Designing an antibody against ribosomal protein eL31

An arginine projects from a strand of the target, offering both a charged tip for hydrogen bonds and a long stem for packing. The target is the large ribosomal subunit protein eL31 (rpl31e) of Aeropyrum pernix, and the binder is an antibody Fv. None of these binders has been made or assayed, so structures and outcomes alike are computed.

Target sequence: MPSEGTWVYVVNLRRVYWGRRTRRAIRAVRMVREFVRRHTKADEVVIDNELNNYIWSRSREKPPARVKIIVSIREEEPEEGGERIRKAVVRLAGRKLRPGRYKG

Starting design: VH: QVQLQQSGPRLVRPSQTLSLTCAISGDSVSSDSAAWSWIRQSPSRGLEWLGRTYYRSDWYNDYAVSVKSRITVNPDTSRNQFTLQLNSVTPEDTALYYCARHDYDSYGYYFDYWGQGTLVTVSS VL: QSALTQPASVSGSPGQSITISCTGTSSDVGGWDYVSWYQQHPDKAPKVLLYDVSNRPSGVSSRFSGSKSGNTASLTISGLQAEDQADYHCSSYTSDSTYVFGGGTKLTVL

The predicted pose of the binder on its target:
């Protein structure tokens, strides 16, 4: 389990189409966040605006079936002296960027 | 070999619209691997990111809060270029304007190619 | 006013190392790994030196290095050379999904 680094993943979002149409894009964003938490053990996940726009690209009812993402993981020490947290920042990846580890 | 070539007027009167063009060679403005930004530079504010346009199944824009009410960035696929329009300009909009590219096929976030810069003066 | 604080100027002699600071907040430099540094010579567009705090693009000398601690990022130039005389700008992604720059630092090589 790496502590810090940069990874590229492809996230399958097809299951959002099994629920209510009006909530599909909201659920798609949630699926991305949960995917990142599971694969990286991040405590906090921040979704970049460009990725959010892509997921909402046609309407709240028609998110993409798959999305390629870049995940950057960093450990932070909170100012109050608590436990270190793992923070993930998630951006939209270009179509040609291959999945895998890129830094760390 | 991406090159960004800027054009547009260098003098604009207050309250008018500033319009600049950035022509692209070596890449496509409609590439789903890139975003196209405008950034300006002044002695008082330094570098300031203004906004971008990009294509992901449809066209999108993101704009800096400071200019969001006045700015439009539009692609022109037929000429392979993108434009900046900034409405209702004041002398505080006097700056050196750059266009720049961000490559989504890179895992980092930075502007890898920049235009040559256009100094725009807003004055009576 | 720039969103990120840099010293207005720094100086060094050839062969020395210098460090330029870039201070922001927990909403930008402290909260993100998307800090970049740009070098700008007079009458030229900025050119990226470092991205994501410490990564060098192809073609950038290993004399340029970067780090971050808390809300402050640092650019270190080792083996200072005359051609390093330029303006240096830091930048960061923000929690508002925008992008901000520092005010710039003029480096003078004595």
């Amino acid at each position: 389990m790496p502590s810090e680094g940069t990874w590229v993943y492809v996230v399958n979002l097809r299951r959002v189409y099994w629920g209510r149409r009006t909530r599909r894009a909201i659920r798609a964003v949630r699926m991305v966040r949960e995917f990142v938490r599971r694969h990286t053990k991040a405590d906090e996940v921040v979704i970049d605006n460009e990725l959010n726009n892509y997921i909402w690209s046609r309407s709240r009812e028609k998110p993409p079936a798959r999305v390629k993402i870049i995940v950057s993981i960093r450990e932070e020490e909170p100012e109050e002296g608590g436990e270190r947290i793992r923070k993930a920042v998630v951006r939209l990846a270009g179509r040609k960027l291959r999945p895998g580890r890129y830094k760390g | 070999q991406v090159q960004l070539q800027q054009s547009g007027p260098r003098l604009v009167r207050p309250s008018q619209t500033l319009s600049l063009t950035c022509a692209i060679s070596g890449d496509s403005v409609s590439s789903d691997s890139a975003a196209w930004s405008w950034i300006r530079q002044s002695p008082s504010r330094g570098l300031e990111w203004l906004g971008r346009t990009y294509y992901r199944s449809d066209w999108y824009n993101d704009y800096a809060v400071s200019v969001k009410s006045r700015i439009t960035v539009n692609p022109d696929t037929s000429r392979n270029q993108f434009t900046l329009q900034l409405n209702s300009v004041t002398p505080e909009d006097t700056a050196l304007y750059y266009c720049a590219r961000h490559d989504y096929d890179s895992y980092g976030y930075y502007f890898d190619y920049w235009g040559q810069g256009t100094l725009v003066t807003v004055s009576s | 006013q720039s969103a990120l604080t840099q010293p207005a100027s720094v100086s060094g002699s050839p062969g020395q190392s210098i460090t330029i600071s870039c201070t922001g907040t927990s909403s930008d430099v402290g909260g993100w790994d998307y800090v970049s540094w740009y070098q700008q010579h007079p009458d030229k567009a900025p050119k990226v030196l470092l991205y994501d705090v410490s990564n060098r693009p192809s073609g950038v000398s290993s004399r340029f290095s970067g780090s971050k601690s808390g809300n402050t990022a640092s650019l270190t130039i080792s083996g200072l050379q005359a051609e390093d005389q330029a303006d240096y700008h830091c930048s960061s992604y923000t929690s508002d999904s925008t992008y901000v720059f520092g005010g710039g630092t003029k480096l003078t090589v004595l």

HC and LC mark the binder's heavy and light chains, and unmarked residues belong to the target. Numbering is sequential along each chain and follows no antibody scheme.

In the starting model, that arginine, Arg91, meets LC Tyr34 and the backbone of HC Tyr107. Heavy-chain loops gather around the helix bearing Glu50 and Asn53 and the loop from Gly94 to Lys96, while the light chain reaches Asp48, Arg74 and Val89. Each mutant is built on the running best, initially this design, and compared with it.

We begin with HC p.Tyr107Trp/p.Gly108Gln and LC p.Gly30Tyr/p.Trp32Asp. HC Tyr107 rests on Tyr102, HC Gly108 grazes Arg91, the LC Gly30 backbone bonds to Arg74, and LC Trp32 covers Val89. The mutant ranks far worse and is dropped. It cannot be placed reliably on the target, so there are no new contacts to read. Crowding at the former glycines, or a charge facing Val89, may be responsible.

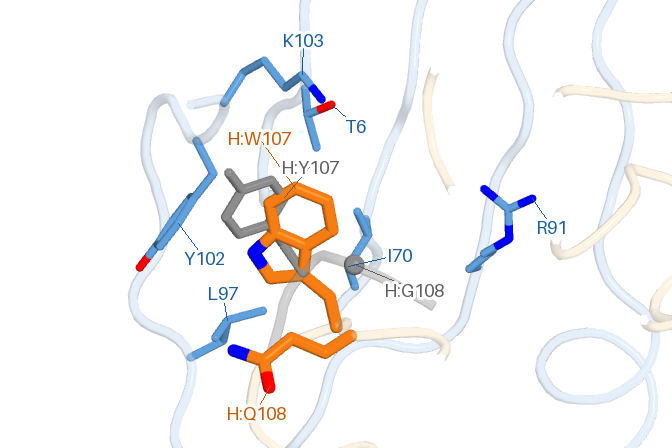
HC p.Tyr107Trp/p.Gly108Gln near Ile70, Arg91 and Tyr102, with old side chains gray, new ones orange and target residues blue. In every panel, a dashed line is a polar contact in that particular model; the text counts only contacts that most of the models share.

The next mutant combines HC p.Tyr60His with LC p.Gly30Asp/p.Gly31Tyr/p.Trp32Tyr/p.Asn55Trp. HC Tyr60 lies against Asn53 and Ser57, LC residues 30 to 32 face Arg74 and Val89, and LC Asn55 brushes Lys103. The predicted effect is negative. LC Asp30 gains a salt bridge to Arg74 and LC Trp55 reaches Gly104, but HC His60 leaves Asn53, and hydrogen bonds to Ser72, Arg91 and Arg95 disappear elsewhere. The losses may outweigh the gains, though no single mutation can be blamed.

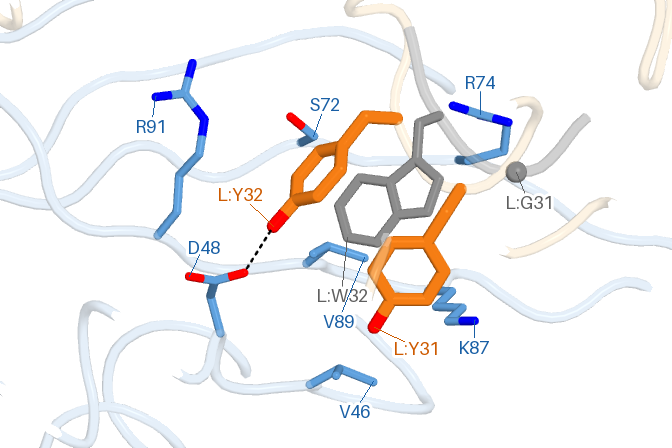
LC p.Gly31Tyr/p.Trp32Tyr near Asp48, Arg74 and Val89, with the old binder laid onto the new pose.

Now take HC p.Asp32Asn with LC p.Asp33Asn/p.Asp52Glu. HC Asp32 forms a salt bridge with Arg95, LC Asp33 does so with Arg74, and the LC Asp52 backbone bonds to Lys103. The ranking is essentially unchanged, and the starting design stays. The salt bridges vanish, LC Asn33 still leans on Arg74, and LC Glu52 makes only glancing contact. These charge pairs may be worth little, as is common where water competes for them.

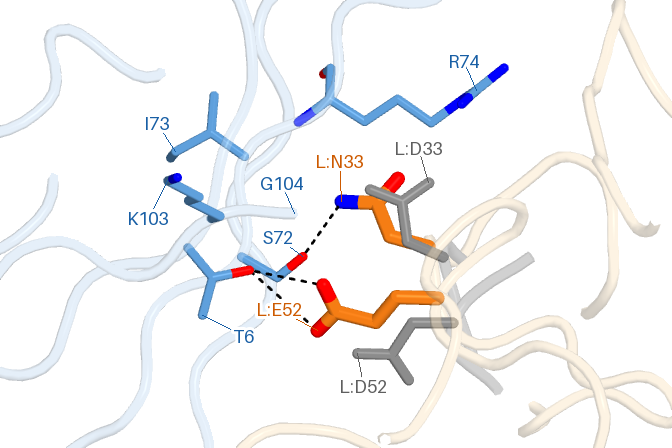
LC p.Asp33Asn/p.Asp52Glu beside Thr6, Ser72, Arg74 and Lys103.

HC p.Tyr107Phe comes with LC p.Ser36Thr/p.Asp52Tyr/p.Ser95Tyr/p.Tyr99Trp. Of the old residues, only HC Tyr107, at Arg91 and Tyr102, and LC Asp52, at Lys103, touch the target steadily. This set is predicted to improve binding and becomes the running best. HC Phe107 keeps its contacts and adds Ile70. LC Tyr52 hydrogen-bonds to Thr6 and Ser72 and lies against Thr6 and Lys103, while LC Tyr95 covers Val46 and bonds to Lys87. LC Thr36 and LC Trp99 make no lasting contact. The gain probably comes from aromatic rings covering more of the strands, though their shares cannot be separated.

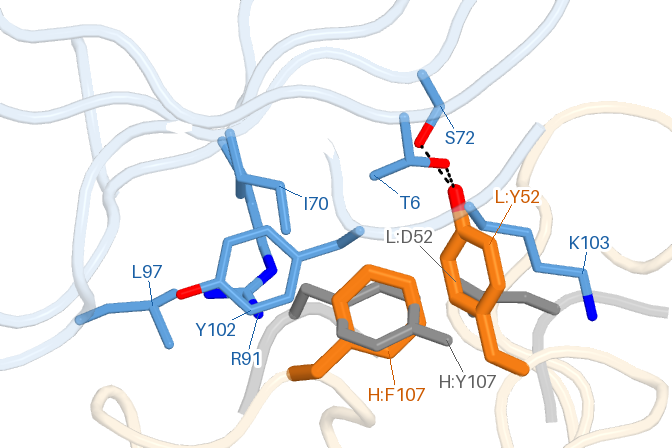
HC p.Tyr107Phe and LC p.Asp52Tyr with Thr6, Ile70, Ser72 and Tyr102.

HC p.Asp58Lys and LC p.Asp96Ser replace acids that only skim Ser57 and Asn49, respectively. The predicted effect is neutral, and the pair is not kept. The new side chains are just as peripheral, which probably explains why even a charge reversal is tolerated.

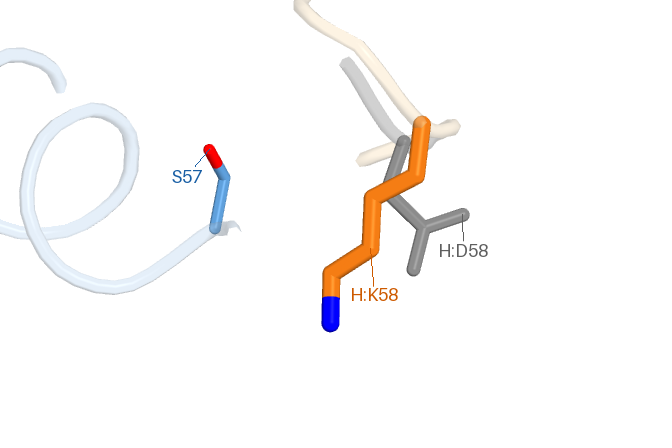
HC p.Asp58Lys next to the target's Ser57.

Consider HC p.Asp105Asn/p.Ser106Pro with LC p.Tyr52Glu. HC Asp105 bonds to the backbone of Arg95 and Lys96, HC Ser106 grazes Arg91 and Leu97, and LC Tyr52 engages Thr6, Ser72 and Lys103. The mutant ranks worse. HC Pro106 settles against Ile70, Leu97 and Tyr102, and LC Glu52 pairs with Lys103. However, the hydrogen bonds of both HC Asp105 and LC Tyr52 are gone, as is the backbone link from HC Tyr104 to Gly94. Disturbing either region could explain the decline.

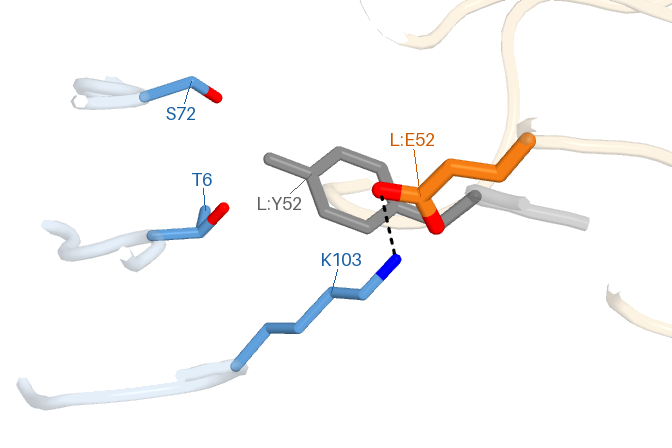
LC p.Tyr52Glu among Thr6, Ser72 and Lys103.

In LC p.Ser27Asp/p.Tyr52Glu, the same tyrosine on Thr6, Ser72 and Lys103 is replaced alongside a serine with no stable contact. The pair is predicted to impair binding. LC Asp27 stays clear of the target, and LC Glu52 again bridges to Lys103. This suggests that the salt bridge is a poor exchange for tyrosine's ring and hydroxyl.

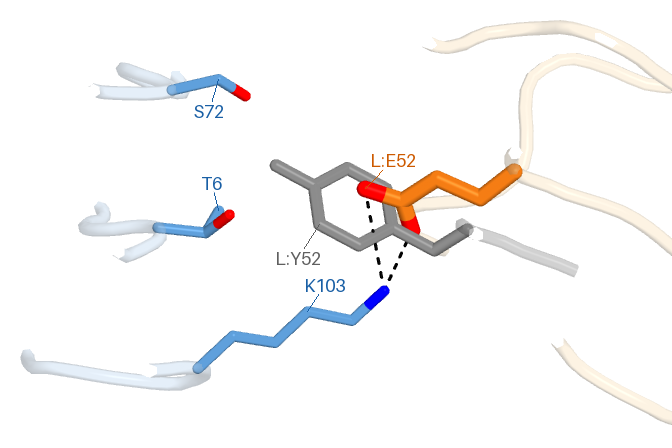
LC p.Tyr52Glu with Thr6, Ser72 and Lys103 drawn.

HC p.Arg101Lys alters a residue with no steady hold on the target. The mutant ranks about level, so arginine stays. Lysine also makes no regular contact, and the small shifts elsewhere, including loss of the bond from LC Tyr52 to Ser72, appear to cancel.

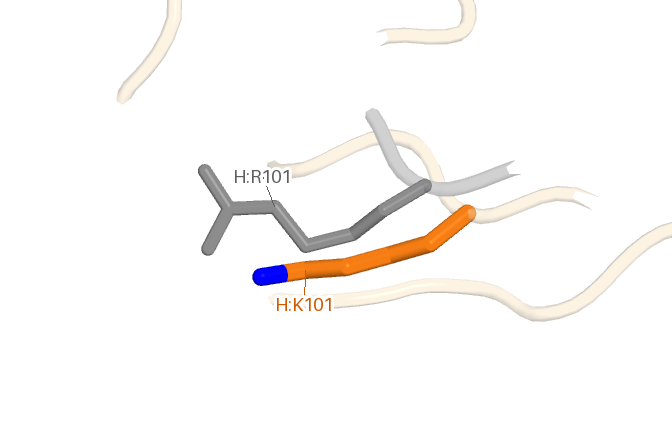
HC p.Arg101Lys, with no target residue near enough to draw.

HC p.Asp58Lys returns with LC p.Tyr34Phe/p.Asp96Ser. The acids skim Ser57 and Asn49, while LC Tyr34 both lies against Arg91 and hydrogen-bonds to it. Here the predicted effect is negative. LC Phe34 retains the packing but cannot make the bond. Since the other two mutations are neutral together on this same design, the missing hydroxyl is the likely cause.

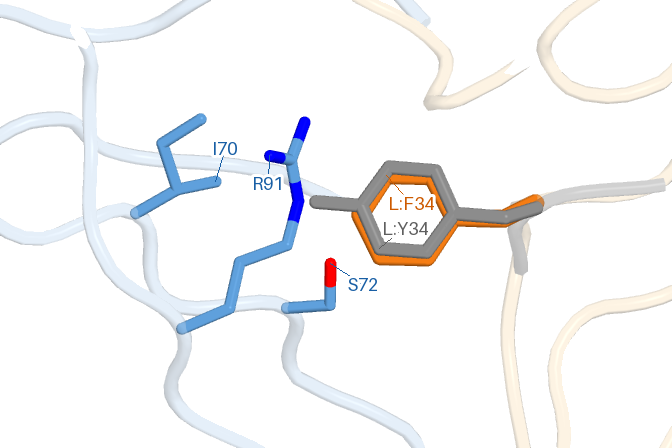
LC p.Tyr34Phe beside Ile70, Ser72 and Arg91.

Next is HC p.Ser57Glu/p.Tyr109Trp. HC Ser57 only just reaches the target's Tyr54, Ser57 and Arg58, and HC Tyr109 bonds to Glu50 and rests on Arg91. The mutant ranks better and takes over as the running best. HC Glu57 lies along Tyr54 and Arg58, forming a salt bridge with the latter, while HC Trp109 stays on Arg91. Glu50 switches its ionic partner from HC Arg52 to HC Arg56. Longer reach at the helix end, a broader ring on Arg91, or both may account for the gain.

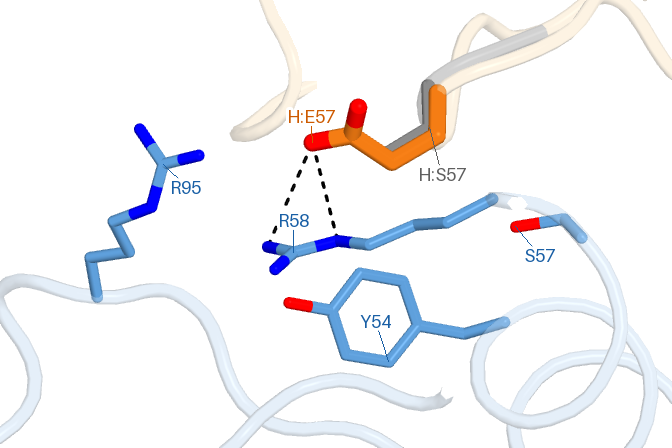
HC p.Ser57Glu facing the target's Tyr54, Ser57 and Arg58.

HC p.Glu57Ser is then joined with LC p.Trp32Tyr/p.Asp96Ser. HC Glu57 holds Tyr54 and Arg58, LC Trp32 now spans Asp48, Val89 and Arg91, and LC Asp96 brushes Asn49. The combination is predicted to diminish binding. HC Ser57 hardly touches the target, and LC Tyr32 packs only against Val89, though its backbone bonds to Arg74. Reduced coverage at either position could be the cost.

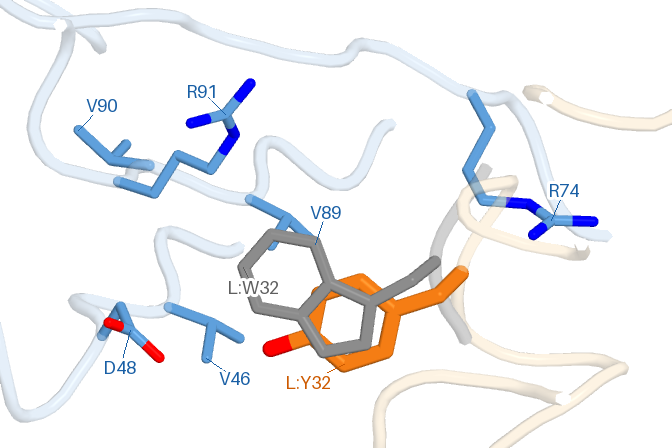
LC p.Trp32Tyr near Asp48, Arg74, Val89 and Arg91.

HC p.Asp58Lys and LC p.Asp96Ser are applied to the present running best, where the acids still graze Ser57 and Asn49. The mutant ranks slightly better and is carried forward. HC Lys58 remains marginal, and LC Ser96 has no regular contact. Nearby, HC Tyr54 bonds to Asn53, and HC Glu57 gains packing against Ser57 while losing its salt bridge. These contacts do not clearly explain the small gain.

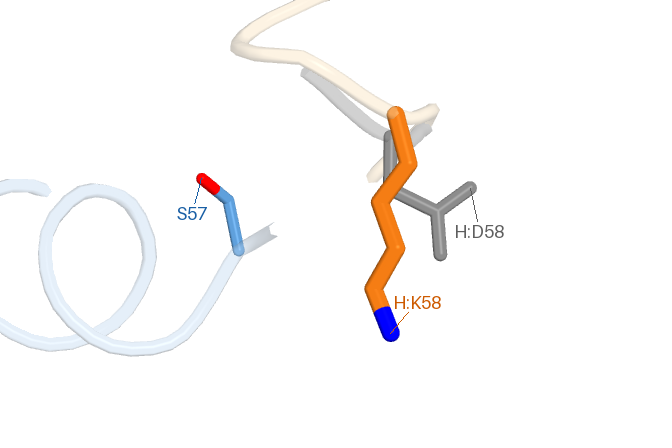
HC p.Asp58Lys shown with the target's Ser57.

Take HC p.Arg56Ile/p.Trp109Tyr with LC p.Tyr93Asn. HC Arg56 pairs with Glu50 and touches Leu92, HC Trp109 covers Arg91, and LC Tyr93 lies on Asp48 and bonds to it. The predicted effect is strongly negative. HC Ile56 sits against Glu50 and Tyr54, HC Tyr109 adds a bond to the Leu92 backbone, and LC Asn93 bonds to Arg91 instead of Asp48. HC Tyr60 also loses part of its hold on the helix. Poorer partners for Asp48 and Glu50 are a plausible cause, although HC Arg52 resumes its salt bridge.

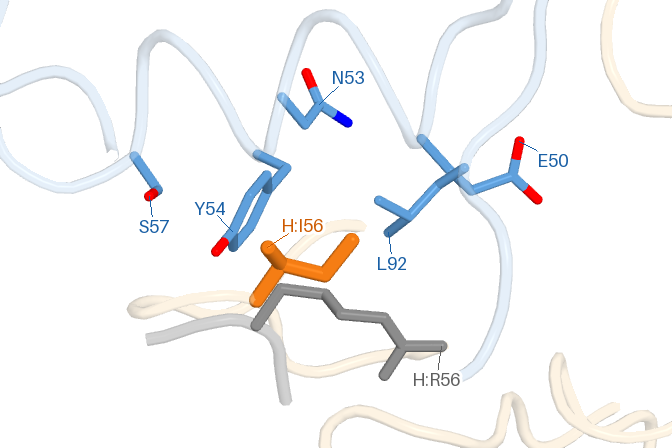
HC p.Arg56Ile among the target's Glu50, Tyr54 and Leu92.

HC p.Glu57Ser/p.His102Tyr/p.Trp109Tyr replaces the glutamate on Tyr54, Ser57 and Arg58, a histidine without steady contact, and the tryptophan on Arg91. It ranks worse. HC Tyr102 bonds to Glu50, and HC Tyr109 touches Ile70, Arg91 and the Leu92 backbone, but HC Ser57 makes little contact and HC Arg56 loses its bridge to Glu50. The added hydrogen bonds apparently fail to compensate.

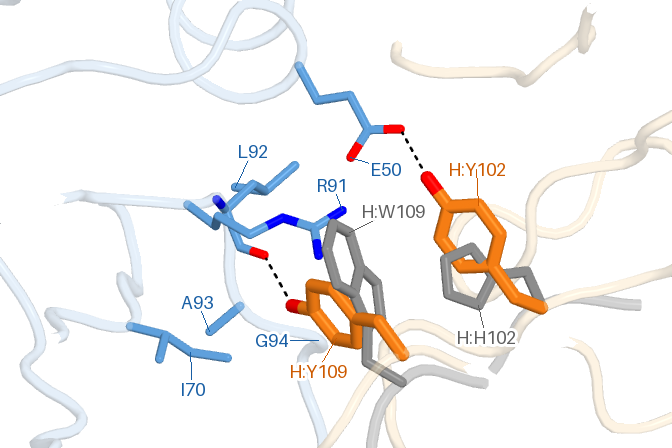
HC p.His102Tyr/p.Trp109Tyr with Glu50, Ile70, Arg91 and Leu92.

In HC p.Arg56Tyr/p.Glu57Ser/p.Trp109Tyr, the arginine on Glu50 and Leu92 changes along with that same glutamate at the helix end and tryptophan on Arg91. These mutations are predicted to impair binding. HC Tyr56 lies against Tyr54, Leu92 and Arg95, HC Ser57 bonds to Arg95, and HC Tyr109 bonds to Glu50, while HC Tyr54 and HC Tyr60 lose their bonds to Asn53. A looser fit on the helix may be the reason. Every mutant restoring HC Ser57 or HC Tyr109 ranks worse, but none isolates either change.

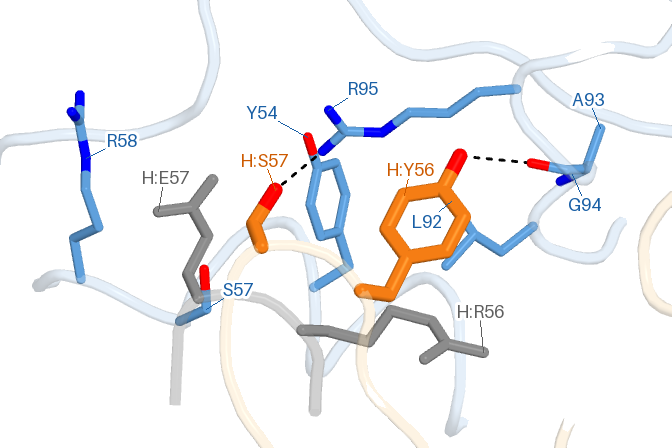
HC p.Arg56Tyr/p.Glu57Ser near the target's Tyr54, Arg58, Leu92 and Arg95.

The overall best carries HC p.Ser57Glu/p.Asp58Lys/p.Tyr107Phe/p.Tyr109Trp and LC p.Ser36Thr/p.Asp52Tyr/p.Ser95Tyr/p.Asp96Ser/p.Tyr99Trp. It ranks far better than the start, and its interface is predicted with moderate confidence.

Final design: VH: QVQLQQSGPRLVRPSQTLSLTCAISGDSVSSDSAAWSWIRQSPSRGLEWLGRTYYREKWYNDYAVSVKSRITVNPDTSRNQFTLQLNSVTPEDTALYYCARHDYDSFGWYFDYWGQGTLVTVSS VL: QSALTQPASVSGSPGQSITISCTGTSSDVGGWDYVTWYQQHPDKAPKVLLYYVSNRPSGVSSRFSGSKSGNTASLTISGLQAEDQADYHCSSYTYSSTWVFGGGTKLTVL

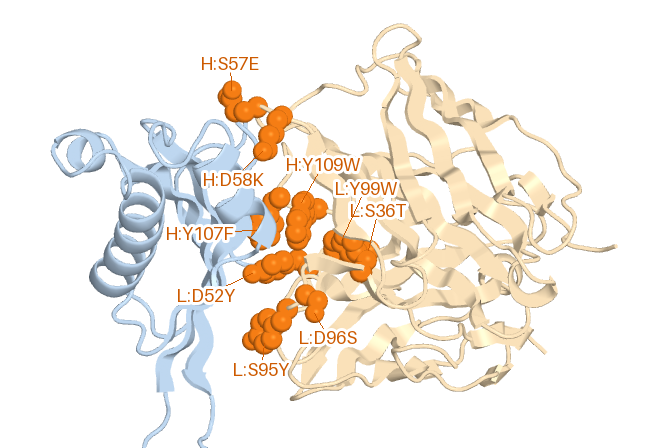
The whole final complex, with the target pale blue, the binder pale orange and side chains that differ from the start as orange spheres.

The predictions favor aromatic coverage of this target's strands, with hydroxyls where polar partners are in reach. The clearest cases are LC Tyr34 on Arg91 and LC Tyr52 at Thr6 and Ser72. Grouped mutations also support HC Phe107 at Ile70 and Tyr102, HC Trp109 and LC Trp32 around Arg91, LC Tyr95 at Val46 and Lys87, and LC Tyr93 on Asp48. Along the helix and loops, the models favor charged side chains that also pack: HC Arg56 at Glu50 and Leu92, HC Glu57 at Tyr54 and Arg58, and HC Asp105 at Arg95 and Lys96.

They argue against removing the LC Tyr34 hydroxyl, trading a well-seated ring for a salt bridge and, less certainly, putting bulky residues in place of interface glycines. Charges at HC 32, HC 58, LC 33 and LC 96 appear to matter much less for predicted binding.